The target is a YdhR family protein from Brenneria.

Target sequence: MAYLLQVTYRPSARQLGSTRAETFQLAQKINKIDGLIAKIWMSDPQAGLRGGTYLFDDRAHAEAWRDEVMRARTEEGATDMQAHIFEVLDDFTALTWNTPRSWVK

Starting nanobody, numbered sequentially along the chain: QVKLEESGGGLVQAGGSLRLSCAASGRTFSLKVMGWFRQTPGKERELVAAIFLARGIPHYADSVKGRFTISRDNAKSTVYLQMNSLKPEDTAVYYCAAQEDGWFFDYWGPGTQVTVSS

Predicted starting complex, target first:
């Protein structure tokens, strides 16, 4: 059973000013997190929000990352942090899973 | 395809004020965020202030909060940085920058020098 961690926050000026190079390095570190299957990187510029939706192989890994990301983004100055963990309905998710063409090289 | 040009820089005494302007031209409809970075020699640039253009939501670095105010005029595709209570530490080249994708500042102005003397 997969688990989904959804995180949203209002970015600080420090976070909003991040470069592509810094974000690439962060993405490489995130890709090495125990149990991570995928991360969807999210932004809503109209609402002034950023976030990530993470798919994990088990709940313990999702909880460990939730605690670390809440700590790290808050230390960087983010506000209005929200985090939720959901159980994934694997069979229905698999039936409706399509990779966007723009994500494939 | 977007061009940014700053104005309003100069020399000012500590405790004084300056107002920076940044005019965007070209495909300005596509811009989501505009902001101001500053850089001193030998240091990395830092975001000073940014504004989400749709709703006018501002963000500030802690070092300038309460002293600087960012505002926008969407009809003129222009953002302003009102800098009050200036300190010598505010001395830097100030760059206007913009995000089209709402995530990265890919468009940059040439910069304007702000010098705060004691």

All structures and effects described here are computed, not measured by experiment.

## Step 1: Position 54

The edit A54R replaces a CDR2 alanine that rests against target Gln46. The binder bearing it is predicted to stick less well than the template, the starting nanobody. Arg54 finds no lasting partner, and binder Phe105 loses target Leu16, suggesting that the long side chain gains nothing in this pose.

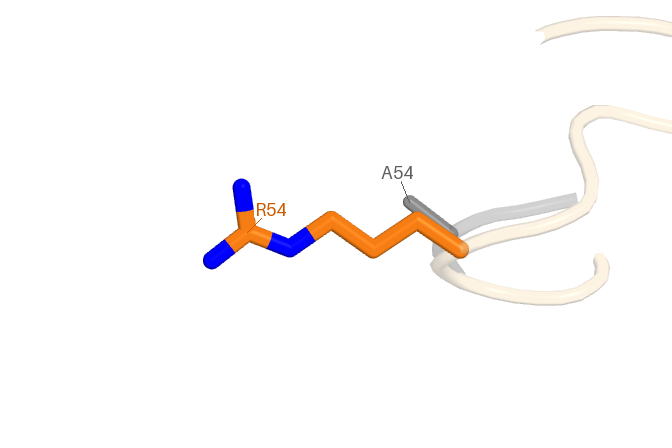
A54R, with the old binder overlaid on the new pose and no target residue near enough to draw (close-ups show old side chains gray, new ones orange and target residues blue). Each close-up shows one of several predicted models, with close polar atoms joined by dashes; only those that persist from model to model count as bonds in the text.

## Step 2: All three CDRs

K32E, F52L and F104V alter Lys32, which touches target Pro45; Phe52, which covers target Leu16, Pro45 and Gly48; and Phe104, which lies against target Thr19, Arg20 and Thr23. For this variant, binding probably deteriorates. Glu32 only grazes Pro45, Leu52 keeps Pro45 alone, and Val104 loses Thr19. The smaller side chains plausibly cover too little surface.

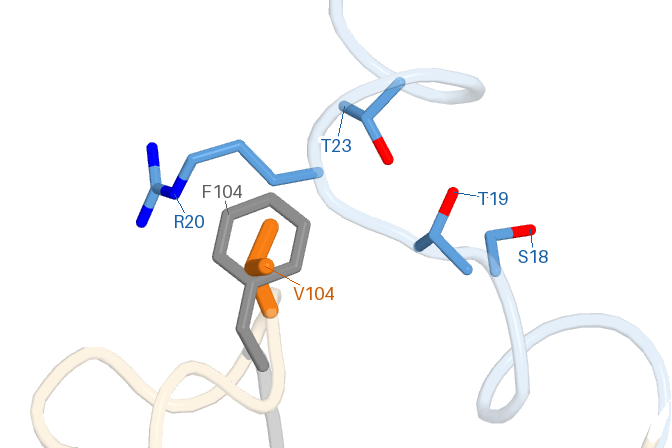
F104V beside target Ser18, Thr19, Arg20 and Thr23.

## Step 3: Positions 57, 99 and 101

I57H, Q99R and D101Y replace Ile57, which brushes target Gln46 and Ala47; Gln99, which brushes target Leu16 and Arg50; and Asp101, which forms a salt bridge with target Arg20. The variant's affinity probably sinks far below the template's. The complex cannot be modelled reliably, so any explanation is tentative, but adding positive charge near target arginines may be unfavorable.

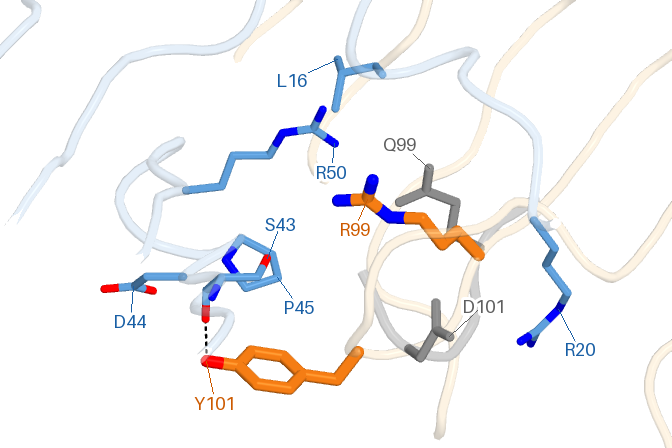
Q99R and D101Y with target residues including Leu16, Arg20 and Arg50.

## Step 4: Position 52

Introduce F52M, removing the CDR2 ring that spans target Leu16, Pro45 and Gly48, and the prediction is a decline in binding. Met52 retains only Pro45, and binder His59 loses its hydrogen bond to the backbone of target Pro11. A flexible hydrophobic chain seems a poor substitute for a broad ring.

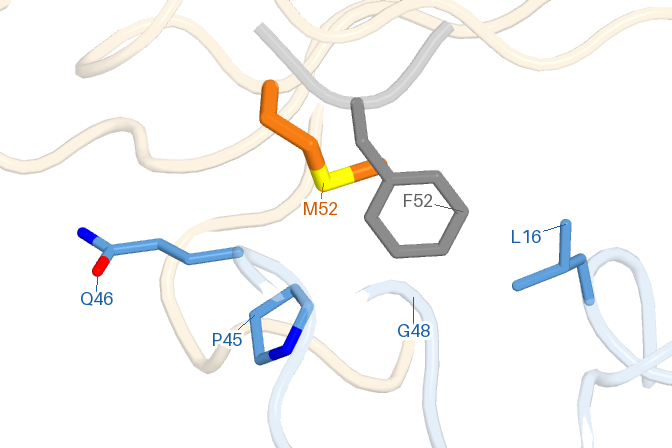
F52M with target Leu16, Pro45, Gln46 and Gly48.

## Step 5: Position 33

V33D changes a CDR1 valine with no persistent target contact. Introducing it is expected to lower binding sharply. Asp33 skims target Pro45, while binder Lys32 loses that proline and Ala54 loses target Gln46. The new charge may unsettle the neighboring loops in this template.

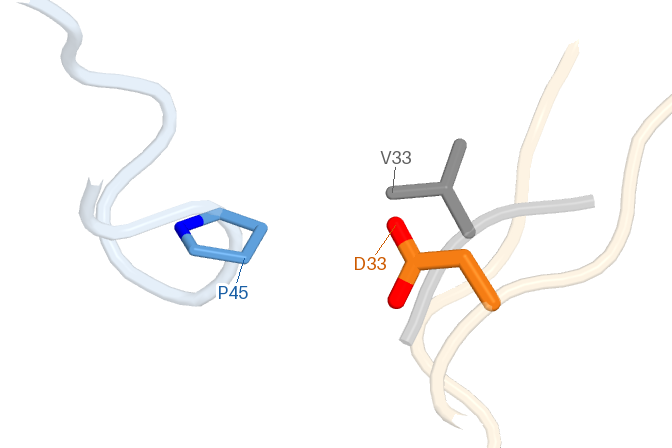
V33D near target Pro45.

## Step 6: Position 34

M34A shortens another CDR1 residue that does not engage the target. Engineered into the template, it roughly preserves predicted binding. Ala34 also stays clear of the target, which probably explains the tolerance, although binder Phe105 loses target Leu16. The edit is not retained.

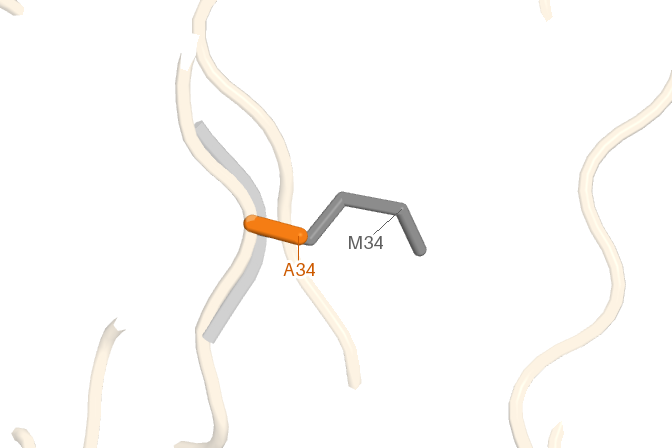
M34A, with no target residue near enough to draw.

## Step 7: Along CDR2

F52I, A54V and I57V alter the ring over target Leu16, Pro45 and Gly48, the alanine against target Gln46, and the isoleucine skimming target Gln46 and Ala47. The binder bearing them is predicted to stick less well than the template. Ile52 holds only Pro45, Val54 hardly reaches Gln46, and Val57 has no partner. The loss of coverage at 52 echoes F52M and may contribute.

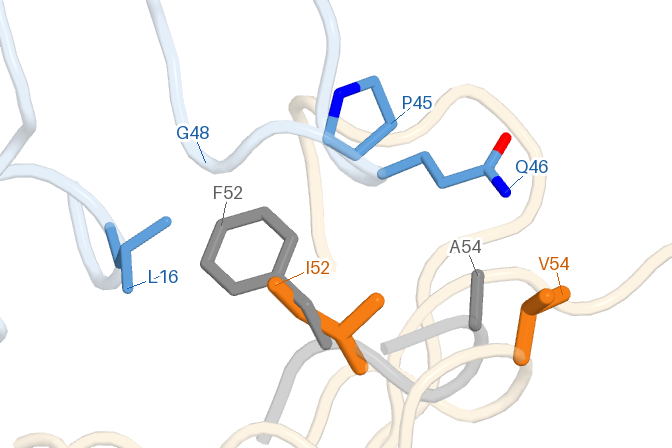
F52I and A54V with target Leu16, Pro45, Gln46 and Gly48.

## Step 8: Positions 54, 104 and 105

A54G removes the methyl group beside target Gln46, while F104M and F105I replace the CDR3 rings against target Thr19, Arg20 and Thr23, and against Leu16, respectively. For this variant, binding probably weakens. Ile105 keeps Leu16, but Gly54 loses Gln46, Met104 loses Thr19, and framework Leu47 parts from target Leu16 and Gly17. Thinner packing is the likely cause.

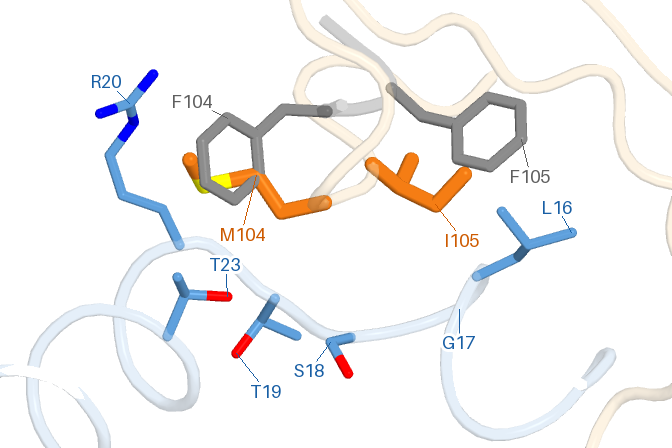
F104M and F105I beside target Leu16 through Arg20, and Thr23.

## Step 9: Positions 34, 58 and 101

M34A and P58T change residues without stable target contacts, and D101N neutralizes the aspartate paired with target Arg20. The variant's affinity probably rises above the template's, and it becomes the new template.

Ala34 and Thr58 remain out of contact. Asn101 gives up the salt bridge and hydrogen-bonds through its backbone to target Ser43. Binder Gly102 switches its backbone bond from Ser43 to target Arg50, and Trp103 bonds to the backbone of target Met42. CDR3 may sit better against these strands, though no single edit can be credited.

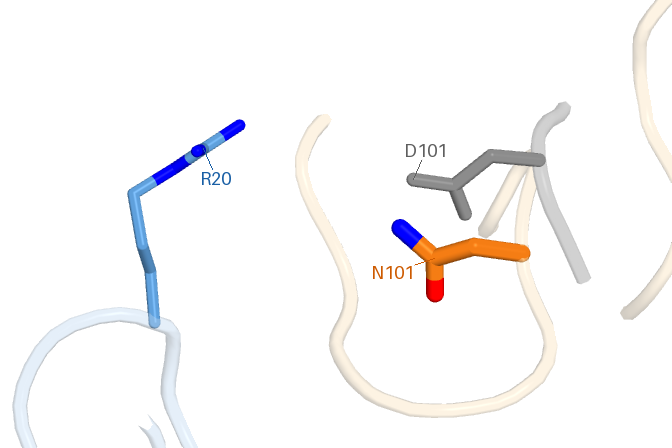
D101N near target Arg20.

## Step 10: Positions 50, 54 and 105

A50I, A54G and F105M alter Ala50, which grazes target Leu16; Ala54, against target Gln46; and Phe105, now against target Gly17. Introduce them and the expected result is a decline in binding. Ile50 reaches target Ala13 and Leu16, and Met105 keeps Gly17 and adds a backbone bond with target Ser18. However, Gly54 loses Gln46 and binder Leu47 loses Leu16 and Gly17, so the bulkier Ile50 may simply displace existing packing.

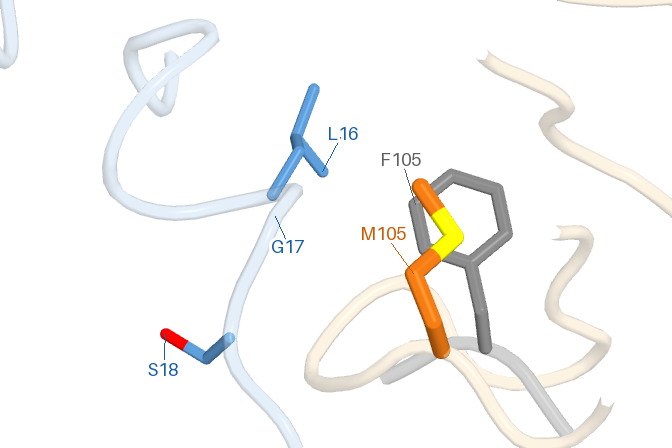
F105M with target Leu16, Gly17 and Ser18.

## Step 11: Position 54 again

A54R is applied to the current template, where Ala54 still meets target Gln46. Introducing it is predicted to lower binding. Arg54 keeps the Gln46 contact, so the contacts leave the decline unexplained.

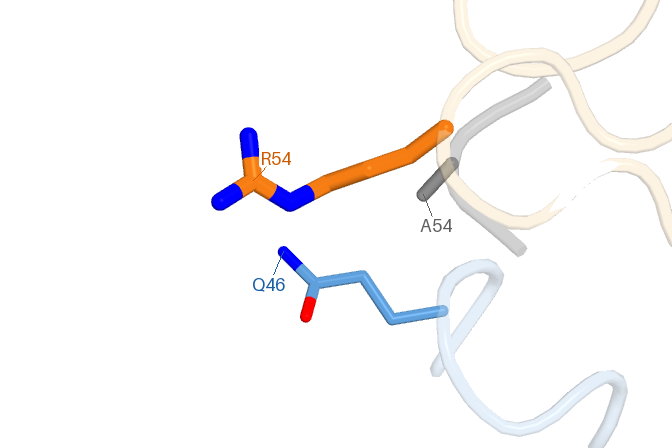
A54R beside target Gln46.

## Step 12: Positions 29, 54 and 106

F29L changes a noncontacting CDR1 residue, A54R the alanine at target Gln46, and D106E the aspartate salt-bridged to target Arg20. Engineered into the template, these edits loosen predicted binding. Leu29 makes no contact and Arg54 gains a hydrogen bond to Gln46, but Glu106 loses Arg20. The charge is unchanged, so the salt bridge seems to depend on side-chain length.

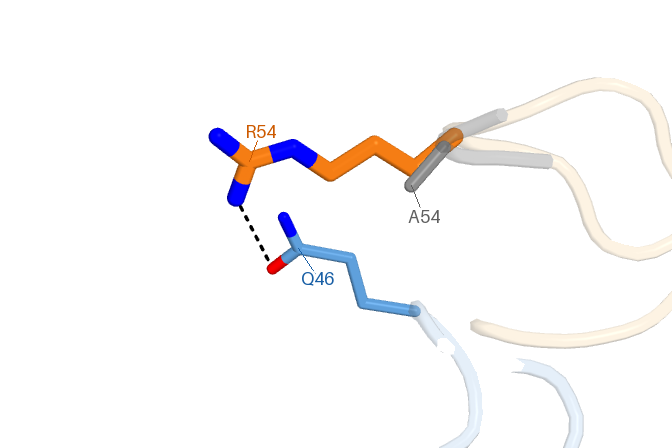
A54R next to target Gln46.

## Step 13: Along CDR3

N101D, F104Y and D106Q alter Asn101, backbone-bonded to target Ser43; Phe104, against target Thr19, Arg20 and Thr23; and Asp106, paired with Arg20. The binder bearing them is predicted to stick far less well than the template. Asp101 keeps its backbone bond and Tyr104 hydrogen-bonds to Arg20, but the ring loses both threonines and Gln106 has no partner. The new hydrogen bond apparently cannot repay the lost packing and salt bridge.

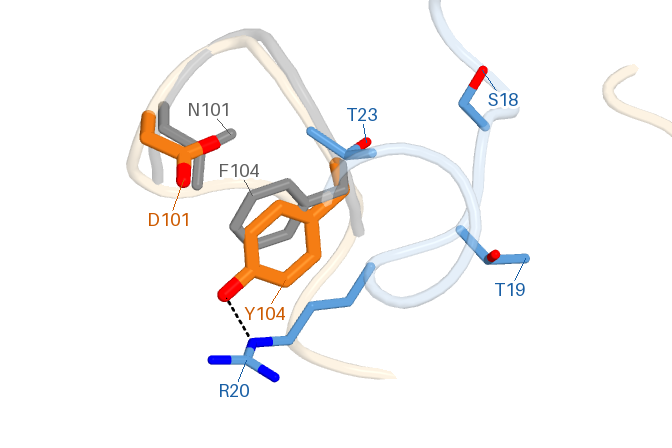
F104Y and N101D with target Ser18, Thr19, Arg20 and Thr23.

## Step 14: Positions 29, 33 and 54

F29L and V33D change CDR1 residues that sit clear of the target, and A54R replaces the alanine at target Gln46. For this variant, binding probably improves, and it becomes the template.

Leu29 and Asp33 make no lasting contact, while Arg54 lies against target Pro45. Binder Phe52 gains target Ala13 and Arg55 reaches target Arg10 and Pro11, as Lys32 releases Pro45. V33D and A54R each lowered predicted binding when tried alone, so their effects appear to depend on context. Their opposite charges might complement each other, but the contacts do not establish this.

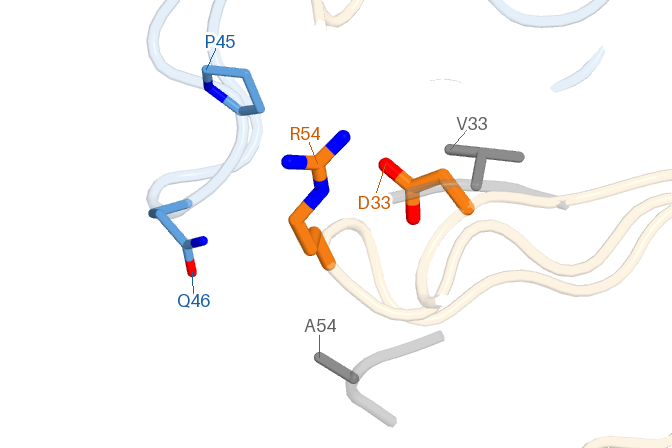
A54R and V33D near target Pro45 and Gln46, with the old binder overlaid on the new pose.

## Step 15: Position 55

R55A trims a CDR2 arginine that touches target Arg10, Leu16 and Gly48 and hydrogen-bonds to target Thr79 and the Pro11 backbone. The variant's affinity probably rises above the template's, and the edit is carried forward. Ala55 merely brushes Leu16 and Gly48. Confining a flexible, positive side chain beside Arg10 may have cost more than its hydrogen bonds returned.

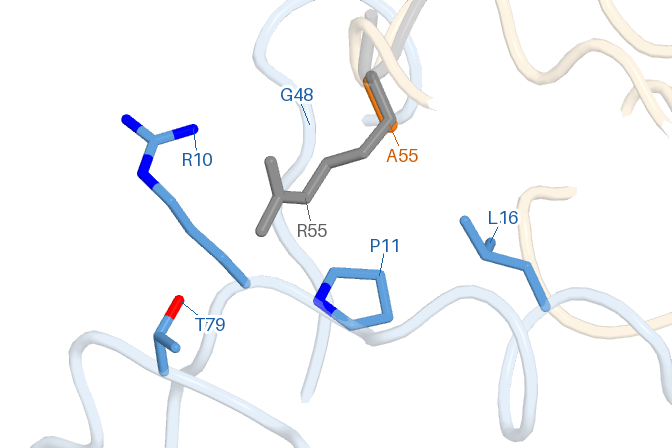
R55A with target Arg10, Pro11, Leu16, Gly48 and Thr79.

## Step 16: Positions 54, 55 and 106

R54E, A55S and D106E alter Arg54, against target Pro45 and Gln46; Ala55, lightly touching target Leu16 and Gly48; and Asp106, paired with target Arg20. Introduce them and the prediction is a steep decline in binding. The binder shifts, Glu54 and Ser55 meet only Gln46, and Glu106 again misses Arg20. Charge reversal and the broken salt bridge may both contribute.

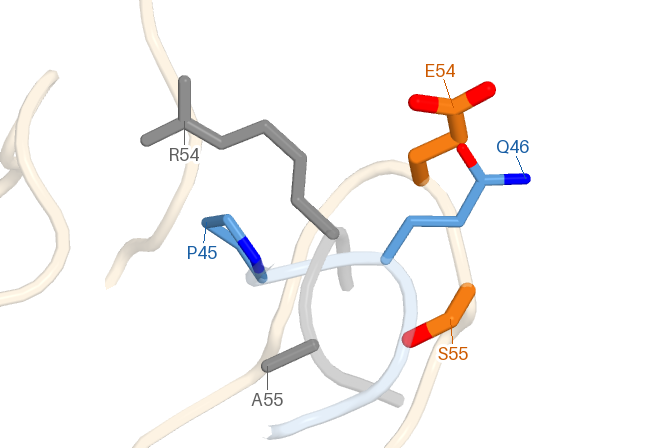
R54E and A55S near target Pro45 and Gln46, with the old binder overlaid on the new pose.

## Step 17: Position 99

Q99F replaces a CDR3 glutamine that now hydrogen-bonds to the backbone of target Leu16. Introducing it is expected to lower binding greatly. Phe99 touches Leu16 but cannot supply that bond, while binder Phe104 loses target Ser18 and Trp108 loses target Thr19. The ring probably leaves a backbone group unsatisfied and crowds its neighbors.

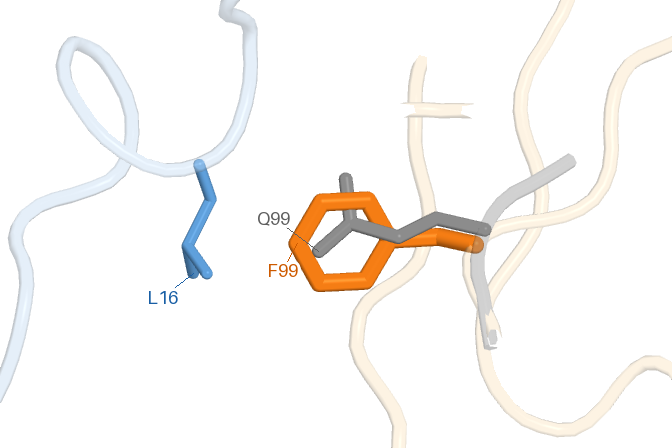
Q99F beside target Leu16.

## The resulting design

The best design comes from step 15 and carries F29L, V33D, M34A, A54R, R55A, P58T and D101N. Its interface is modelled with confidence, and its predicted binding far exceeds that of the starting nanobody.

Final sequence: QVKLEESGGGLVQAGGSLRLSCAASGRTLSLKDAGWFRQTPGKERELVAAIFLRAGITHYADSVKGRFTISRDNAKSTVYLQMNSLKPEDTAVYYCAAQENGWFFDYWGPGTQVTVSS

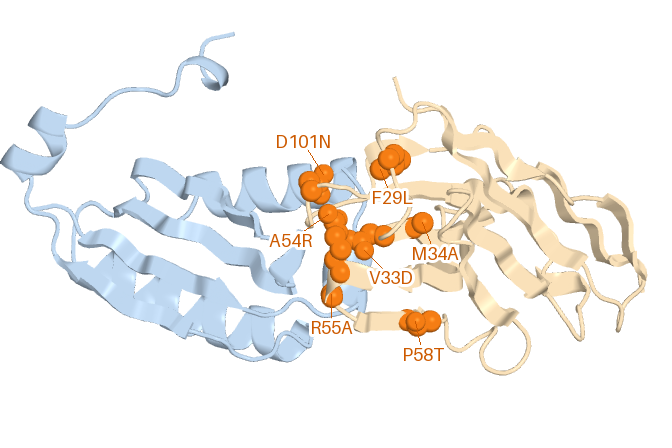
The final complex, with the target pale blue, the binder pale orange and side chains that differ from the start as orange spheres.

The predictions favor a binder whose CDR3 both covers the target's surface from Leu16 to Thr23 and bonds to its strands. Binder Gln99 supplies a polar side chain for the Leu16 backbone, Phe104 and Phe105 provide packing, and the short, acidic Asp106 pairs with Arg20. Binder Asn101 and Gly102 make backbone bonds to target Ser43 and Arg50, while the large Trp103, never varied here, lies against target Trp41, Arg50 and Gly51.

In CDR2, the predictions favor an aromatic ring at 52 over target Ala13 and Leu16, and a small alanine over arginine at 55. Arg54, against target Pro45 and Gln46, is favored only in the company of Leu29 and Asp33. The clearest things to avoid are a bulky hydrophobe at 99 and an aliphatic chain at 52. Replacing Phe104 or Asp106 also looks unfavorable, although those edits were only tried alongside others.